A binder for this site on a bacterial phosphotyrosine protein phosphatase I domain-containing protein faces a surface made mostly of loops, where aromatic rings lie among charged side chains and exposed backbone groups. The chemical problem is to cover the rings while offering partners to the polar groups that lose their water on binding.

Target sequence: MKILFLCTGNSCRSILAEATFNALFPETIRAMSAGSHPAGYVHPKTIALLKKKSIPVDGLYSKSWEELREVPDVVITVCDDASGEACPLYLEKALRSHWGVFDPAKVVGDERFVEAEFERAYRILRFRIEALLSFFHSGQMGSPVLLKKELDRIGTLMP

Starting 84-residue minibinder: GISLEEFERQFEDRALRAAQVRLERAGESAPEAQLRRLLKKIRSRPEVQARMREIVAEGGDPDANKRLLKFVLRELRRALRAEQ

Folding the sequences together gives this model.
């Protein structure tokens, strides 16, 4: 099973989600990430945060959804702008859900405040990914109806 | 922001991966070493170097980055065909 985390810039939130997912889930399910209007690089504070959490950063890069090598089974939008965007036809078959998270890269403040906002975005995404991991262990990931319901429920969780 | 050195590294990695996807979709392939060699030549061109410096100086403009990637991938495909 392939899960796509989608955000406009693909430089922070979707990268955090991809990296965290792949650190927690077995290799039978893999996440990838992309953007509709990618920054073209991963934000330095995204990389610093993942390293601080001991989450692997190898192979992470900012890219357009048009650059995906694999077709996802599930698409999870993590920013509000991406939830309403027209997707390429090859993404139309995917099961869709929305896990909106505020954009820590747009936060203005001193270094400590900005870093805390990156940490807060990570905590939200990790909490939701851990909830999905519990659902995976229940053995219900193979049911599209149950998976859609659980993805939508998880997207409403506020840590 | 991102440093010029880190931007160049990420840009080259993205260009390599995007080239591999485009070739695969066309039913083609090329050795990774060949792609890396040609990308290095294209990236060393003065106009490409100047564009990378401008993008970093402007805080990593996504539209400028996209235009540069499109140019580099077009030049890479031309270079590959010239070697066939």
């Amino acid at each position: 099973m392939k899960i796509l985390f989608l955000c406009t810039g693909n430089s922070c939130r979707s990268i955090l989600a991809e990296a965290t997912f792949n650190a927690l889930f077995p290799e039978t399910i893999r996440a990838m990430s992309a953007g509709s209007h990618p920054a073209g690089y991963v934000h330095p504070k995204t990389i610093a945060l993942l390293k601080k959490k001991s989450i692997p950063v190898d192979g992470l890069y900012s890219k357009s959804w048009e650059e995906l090598r694999e077709v996802p089974d599930v698409v999870i939008t993590v920013c509000d702008d991406a939830s309403g965007e027209a997707c390429p036809l090859y993404l139309e078959k995917a099961l869709r859900s929305h896990w909106g998270v505020f954009d820590p890269a747009k936060v203005v403040g001193d270094e400590r405040f900005v870093e805390a906002e990156f940490e807060r975005a990570y905590r939200i995404l990790r909490f939701r990914i851990e909830a999905l991991l519990s659902f995976f262990h229940s053995g219900q990931m193979g049911s599209p109806v149950l998976l859609k319901k659980e993805l939508d429920r998880i997207g409403t969780l506020m840590p | 922001g991102i440093s010029l050195e880190e931007f160049e590294r990420q840009f080259e990695d993205r260009a390599l991966r995007a080239a591999q996807v485009r070739l695969e979709r066309a039913g083609e392939s090329a050795p990774e070493a060949q792609l890396r060699r040609l990308l290095k030549k294209i990236r060393s061109r003065p106009e490409v170097q100047a564009r990378m410096r401008e993008i970093v100086a402007e805080g990593g403009d996504p539209d400028a980055n996209k235009r540069l990637l499109k140019f580099v991938l077009r030049e890479l495909r031309r270079a590959l065909r010239a070697e066939q």

All structures were computed, and each outcome reflects how a structure prediction model rated the variant's interface, not a measurement. Every candidate was made from and compared with the reference, the best design up to that point. Changes always refer to binder residues.

## Candidate 1

Arg43→Met altered a helix 2 residue that had no steady contact with the target. The change was predicted to weaken binding. Methionine made no steady contact either, but binder Asp63 lost its hydrogen bond to target His37. Any effect was presumably indirect.

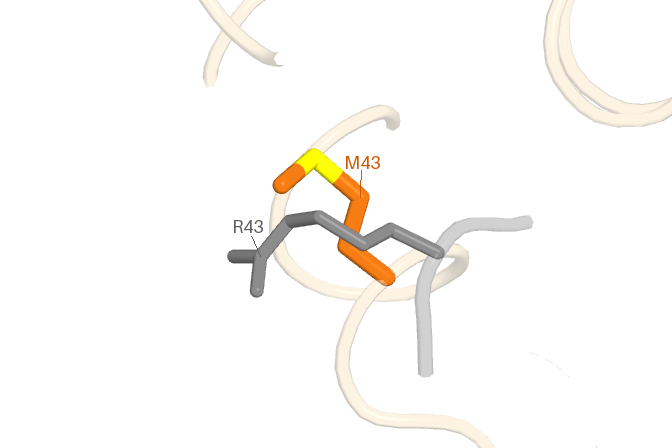
Arg43→Met, with no target residue near enough to draw; close-ups show old side chains in gray, new ones in orange and target residues in blue. These views use one predicted model apiece and draw its polar contacts as dashes; the text counts only contacts that most of the models share.

## Candidate 2

Arg17→Ala + Arg25→Phe replaced helix 1 arginines, the first resting against target Tyr61 and the second hydrogen-bonded to the backbone of target Glu66 and Leu68. The pair was expected to reduce affinity sharply, and the model could not place the binder reliably. Phenylalanine cannot donate side-chain hydrogen bonds and alanine offers little surface, so either could have contributed.

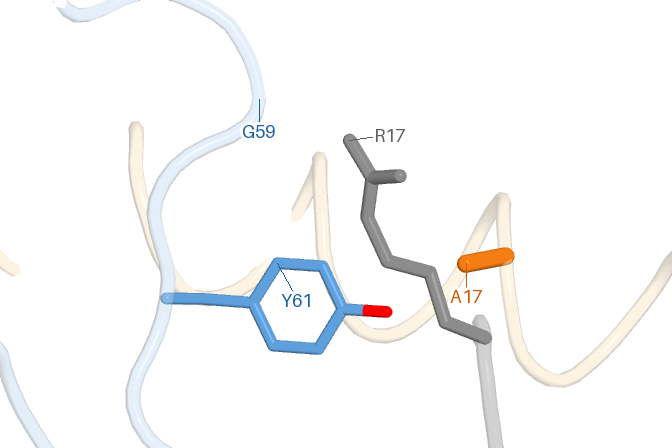
Arg17→Ala beside target Gly59 and Tyr61.

## Candidate 3

Pro62→Ile changed a helix 4 residue that lay against target His37 and Ala39. The variant was far inferior by the score, and its placement was uncertain. Proline's compact ring may fit this spot, or shape the helix, in a way that branched isoleucine cannot.

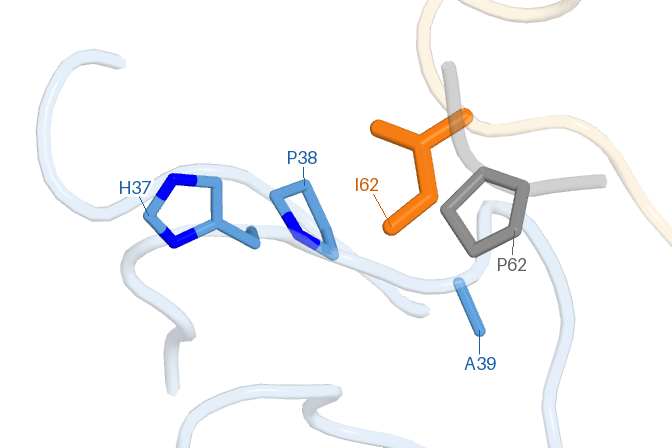
Pro62→Ile near target His37, Pro38 and Ala39.

## Candidate 4

Val21→Ala + Gly59→Val combined a helix 1 position touching target Arg69 with a loop glycine whose backbone hydrogen-bonded to target Tyr41. Predicted binding became much weaker, with no trustworthy binding arrangement. Valine may have strained a loop that needed glycine's conformational freedom, although the smaller side chain at position 21 could also have mattered.

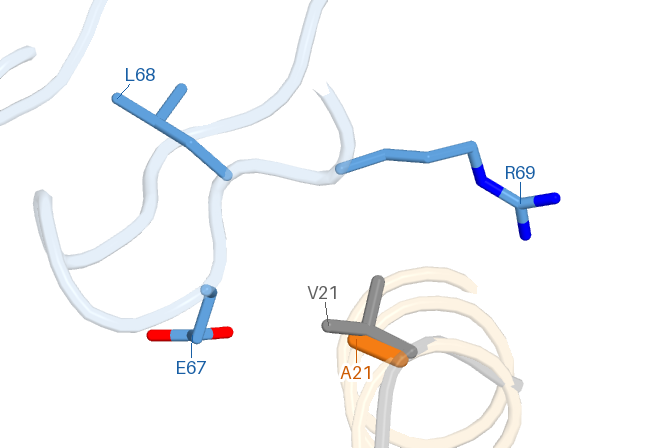
Val21→Ala, laid onto the earlier design's pose, with target Glu67, Leu68 and Arg69.

## Candidate 5

Ile2→Val shortened a residue in the binder's N-terminal loop that contacted target Tyr41. This candidate was predicted to bind more weakly. Valine still reached the tyrosine, so the contacts did not explain the loss, though it may have covered less of the ring.

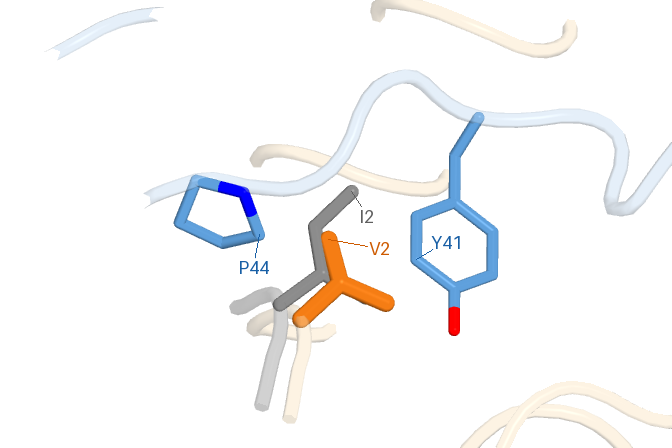
Ile2→Val beside target Tyr41 and Pro44.

## Candidate 6

Arg17→Ala, now alone, removed the long side chain lying against target Tyr61. The modelled interface deteriorated. Alanine still touched Tyr61, and binder Asn65 gained a hydrogen bond to the backbone of target Gly40, but binder Arg25 and Asp63 lost their hydrogen bonds to the target. Arg17 may therefore have helped to seat the whole binder. The loss was milder than in candidate 2, suggesting that Arg25→Phe had added to the damage there.

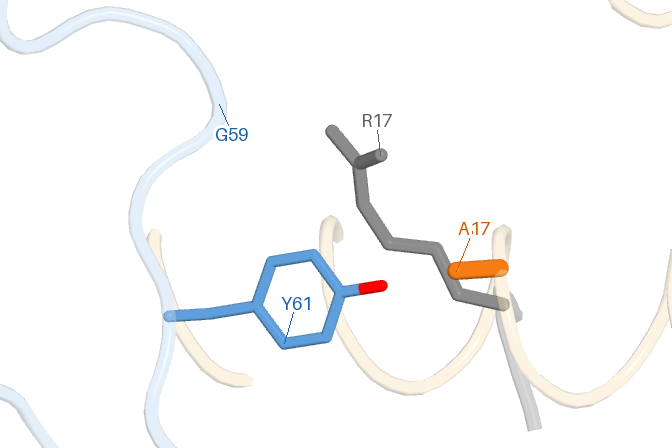
Arg17→Ala with target Gly59 and Tyr61.

## Candidate 7

Arg14→Gln changed a helix 1 residue that lay against target Tyr61, hydrogen-bonded to the backbone of target Ser62 and formed a salt bridge with target Glu67. A large reduction in affinity was expected, and the binder's position was left in doubt. Shorter and uncharged, glutamine probably could not serve these partners together.

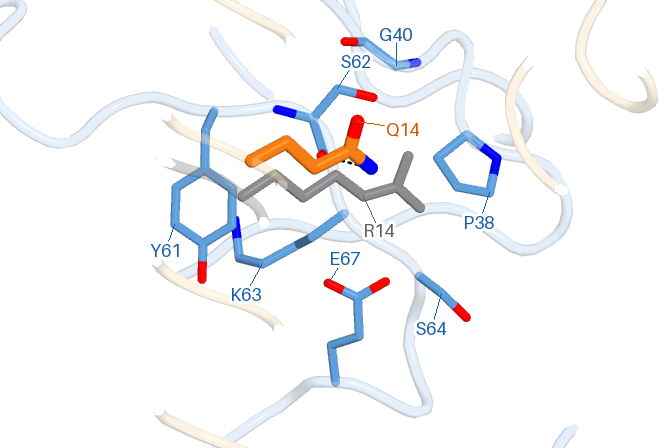
Arg14→Gln among target residues including Tyr61, Ser62 and Glu67.

## Candidate 8

Arg14→Lys + Val21→Gln replaced the arginine engaging target Tyr61, Ser62 and Glu67, and the valine beside target Arg69. The combination was predicted to weaken binding greatly, and no dependable complex emerged. Lysine keeps the charge but lacks arginine's flat, multi-donor guanidinium group, a plausible cause that could not be separated from the change at position 21.

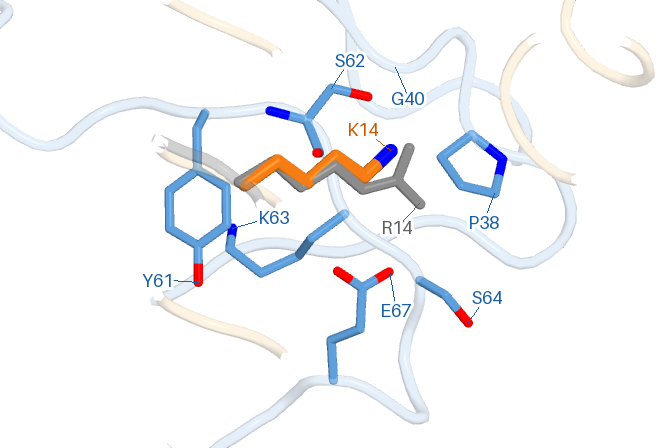
Arg14→Lys, laid onto the earlier design's pose, near target Tyr61, Ser62 and Glu67.

## Candidate 9

Arg14→His put a small ring in place of the side chain linking target Tyr61, Ser62 and Glu67. By the score, it was markedly inferior. Histidine touched Tyr61 and Glu67 and hydrogen-bonded to the latter, but the salt bridge and the Ser62 bond were gone, as was the bond from binder Asn65 to the backbone of target Ala39. A short, mostly neutral donor was apparently a poor substitute.

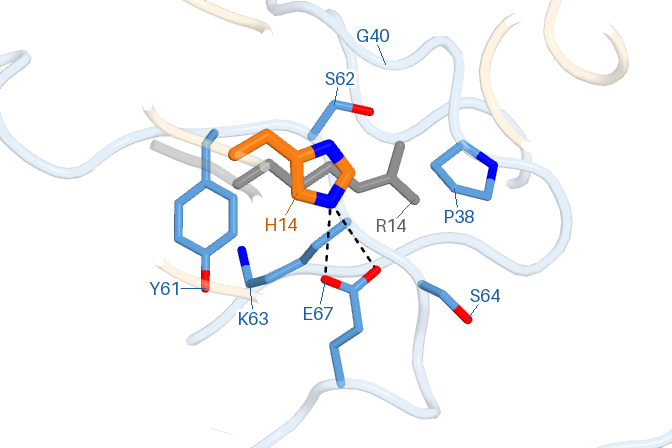
Arg14→His with target Tyr61, Ser62, Glu67 and their neighbours.

## Candidate 10

Phe7→Leu + Arg17→Met altered helix 1 residues that contacted target Tyr41 and Tyr61, respectively. The modelled interface deteriorated severely. Leucine only grazed Tyr41, while methionine touched both Tyr61 and target Arg69. Binder Asp13 settled against Tyr61, Asn65 shifted from target Ala39 to Gly40, and Asp63 lost its bond to target His37. Poorer coverage of Tyr41 was a likely factor, but neither change was tested alone.

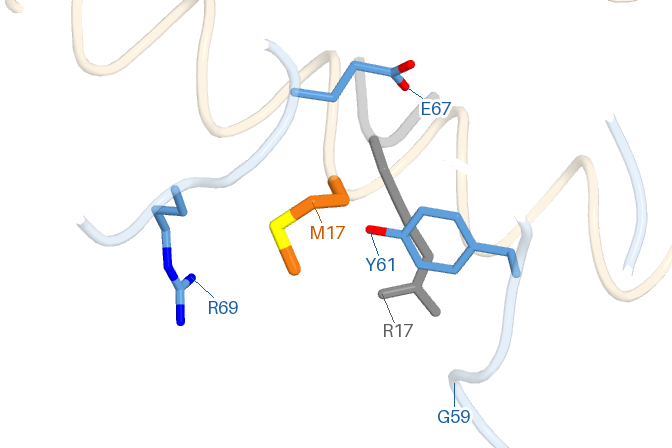
Arg17→Met near target Gly59, Tyr61, Glu67 and Arg69.

## Candidate 11

Arg14→Trp + Asp63→His replaced the partner of target Tyr61, Ser62 and Glu67, together with the helix 4 aspartate hydrogen-bonded to target His37. This variant was predicted to bind far more weakly. Tryptophan lay against target Pro38, Gly40 and Tyr61 and hydrogen-bonded to Glu67, whereas the new histidine hardly reached His37. The extra packing seemingly could not repay the polar interactions lost at the two positions.

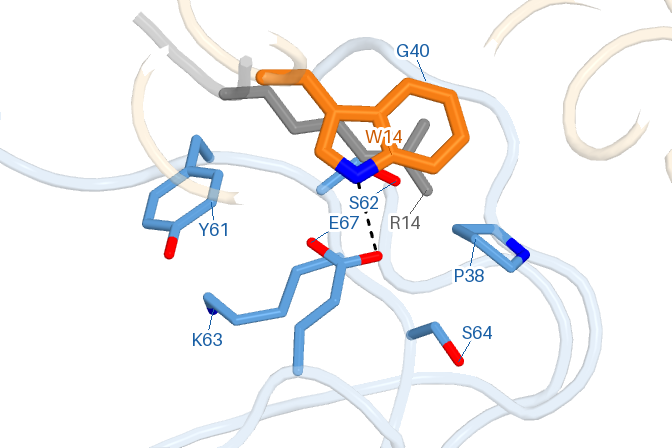
Arg14→Trp among target residues including Pro38, Gly40, Tyr61 and Glu67.

## Candidate 12

Gln20→Glu + Val21→Thr changed helix 1 neighbours facing target Arg69, which the glutamine brushed and the valine rested against. Predicted affinity was essentially unchanged, and the pair was not retained. Glutamate formed a salt bridge with Arg69, and threonine preserved the packing. Binder Glu24 already paired with this arginine, so another acid may have added little, or the changes may have offset each other.

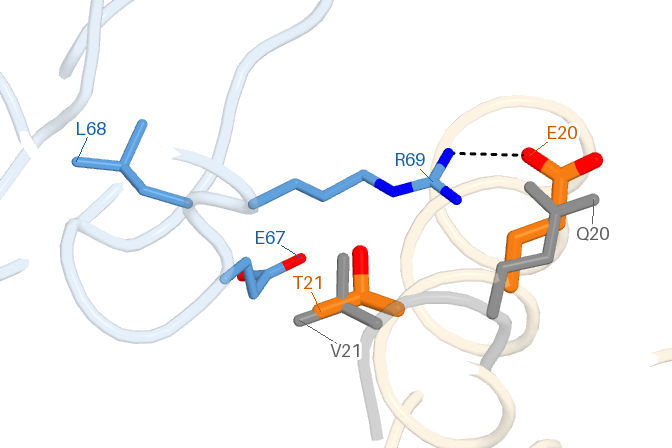
Gln20→Glu + Val21→Thr beside target Glu67, Leu68 and Arg69.

## Candidate 13

Arg14→Ser + Arg17→Val removed both arginines lying against target Tyr61, including the one bonded to target Ser62 and Glu67. Affinity was expected to fall steeply, and the model found no convincing placement. The short replacements probably left the ring poorly covered and Glu67 without its partner.

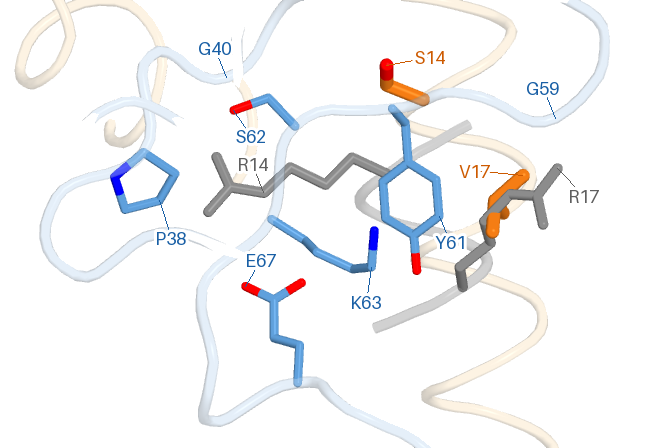
Arg14→Ser + Arg17→Val near target residues including Tyr61, Ser62 and Glu67.

## Candidate 14

Asp13→Leu changed a helix 1 residue that made only marginal contact with target Tyr61. It was predicted to strengthen binding, and the candidate became the reference. Leucine packed against target Gly59 and Tyr61, while binder Glu24 added packing against target Arg69 and Asn65 bonded to the backbone of target Gly40. A nonpolar side chain likely suited the ring better than a carboxylate, which is costly to strip of water.

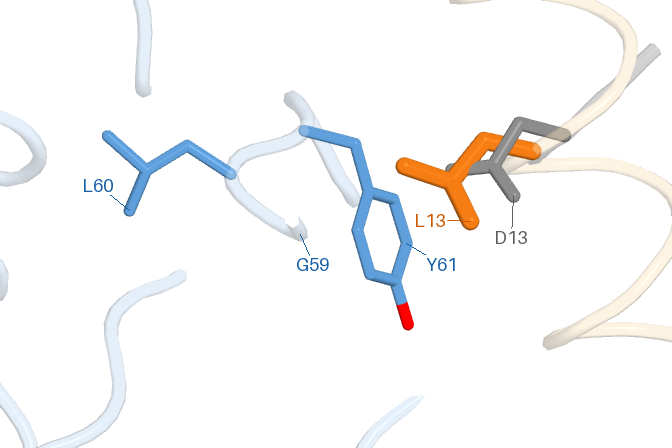
Asp13→Leu with target Gly59, Leu60 and Tyr61.

## Candidate 15

Phe7→Tyr + Lys66→Glu altered the ring contacting target Tyr41 and a helix 4 lysine with no steady target contact. The pair was superior by the score and joined Leu13 in the new reference. Tyrosine maintained the contact with Tyr41, but the new glutamate sat near the like charge of target Glu67, and the contacts just gained by binder Glu24 and Asn65 disappeared. These contacts did not explain the gain, and neither change could be credited alone.

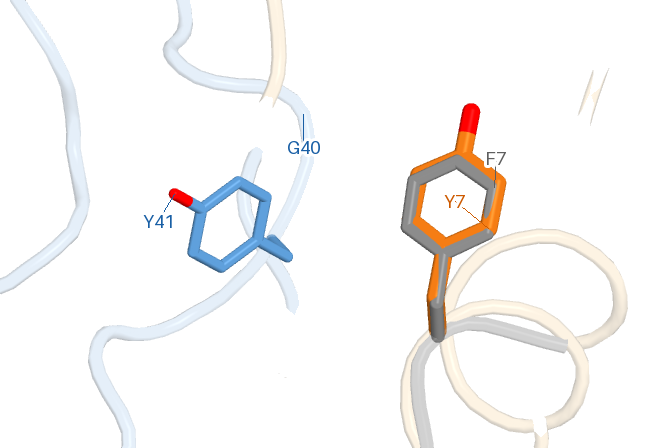
Phe7→Tyr beside target Gly40 and Tyr41.

## Candidate 16

Lys40→Arg + Gln49→Arg changed residues in helices 2 and 3, neither in steady contact with the target. The modelled interface was about as good as before, and the reference stood. Neither arginine engaged the target, which probably accounted for the lack of effect.

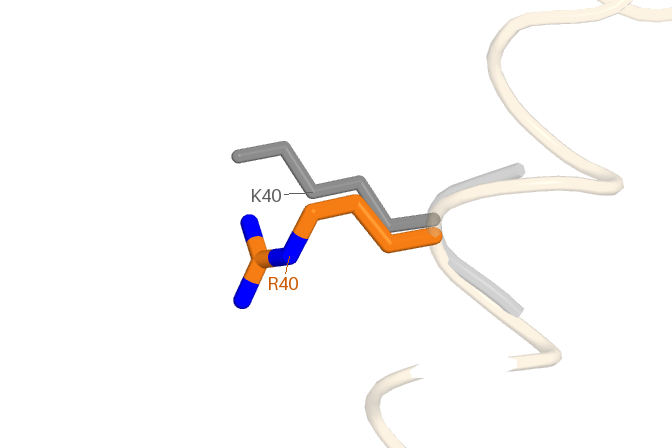
Lys40→Arg, with no target residue close enough to draw.

## Candidate 17

Met52→Phe replaced a helix 3 residue lacking steady target contact. Predicted binding remained about level, so the change was not kept. Phenylalanine also stayed clear of the target. Binder Glu24 regained its packing against target Arg69 while binder Gly59 lost its backbone bond to target Tyr41, shifts that may have balanced out.

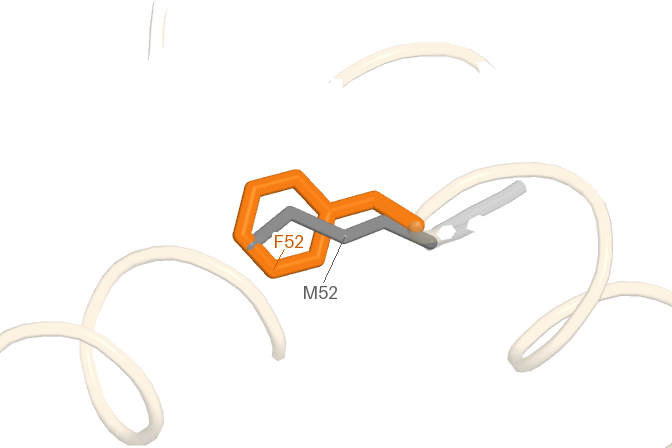
Met52→Phe, with no target residue within drawing range.

## The final design and the target's preferences

The best design overall was candidate 15, carrying Phe7→Tyr + Asp13→Leu + Lys66→Glu. It was predicted to bind far more tightly than the starting design, with a confidently modelled interface.

Final sequence: GISLEEYERQFELRALRAAQVRLERAGESAPEAQLRRLLKKIRSRPEVQARMREIVAEGGDPDANERLLKFVLRELRRALRAEQ

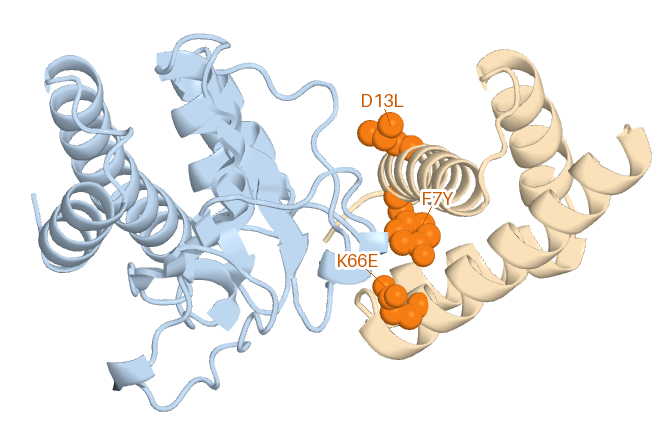
The final complex, with the target in pale blue, the binder in pale orange and side chains that differ from the start as orange spheres.

The predictions favored a binder that covered both target tyrosines. At Tyr41, this meant Ile2 and an aromatic residue at position 7, accompanied by the backbone bond from binder Gly59 and by Gln10, which also bonded to the backbone of target Val42. At Tyr61, it meant nonpolar Leu13 alongside the long side chains of Arg14 and Arg17. Arg14 had the strongest support: it also linked target Ser62 and Glu67, and every variant lacking it fared much worse, whether it was replaced alone or with another residue.

Toward one end of the site, binder Val21 and Glu24 met target Arg69, and Arg25 bonded to the target backbone, though these were not tested singly. Toward the other, the predictions favored Pro62 against target His37 and Ala39, with Asp63 hydrogen-bonded to His37. An extra salt bridge to Arg69 brought no net predicted benefit, nor did changes away from the interface. The changes to avoid, by these predictions, were replacing Arg14 or Pro62, shortening Ile2 or Arg17, leaving an acid at position 13 and, less certainly, giving up the ring at position 7, the arginine at 25 or the glycine at 59.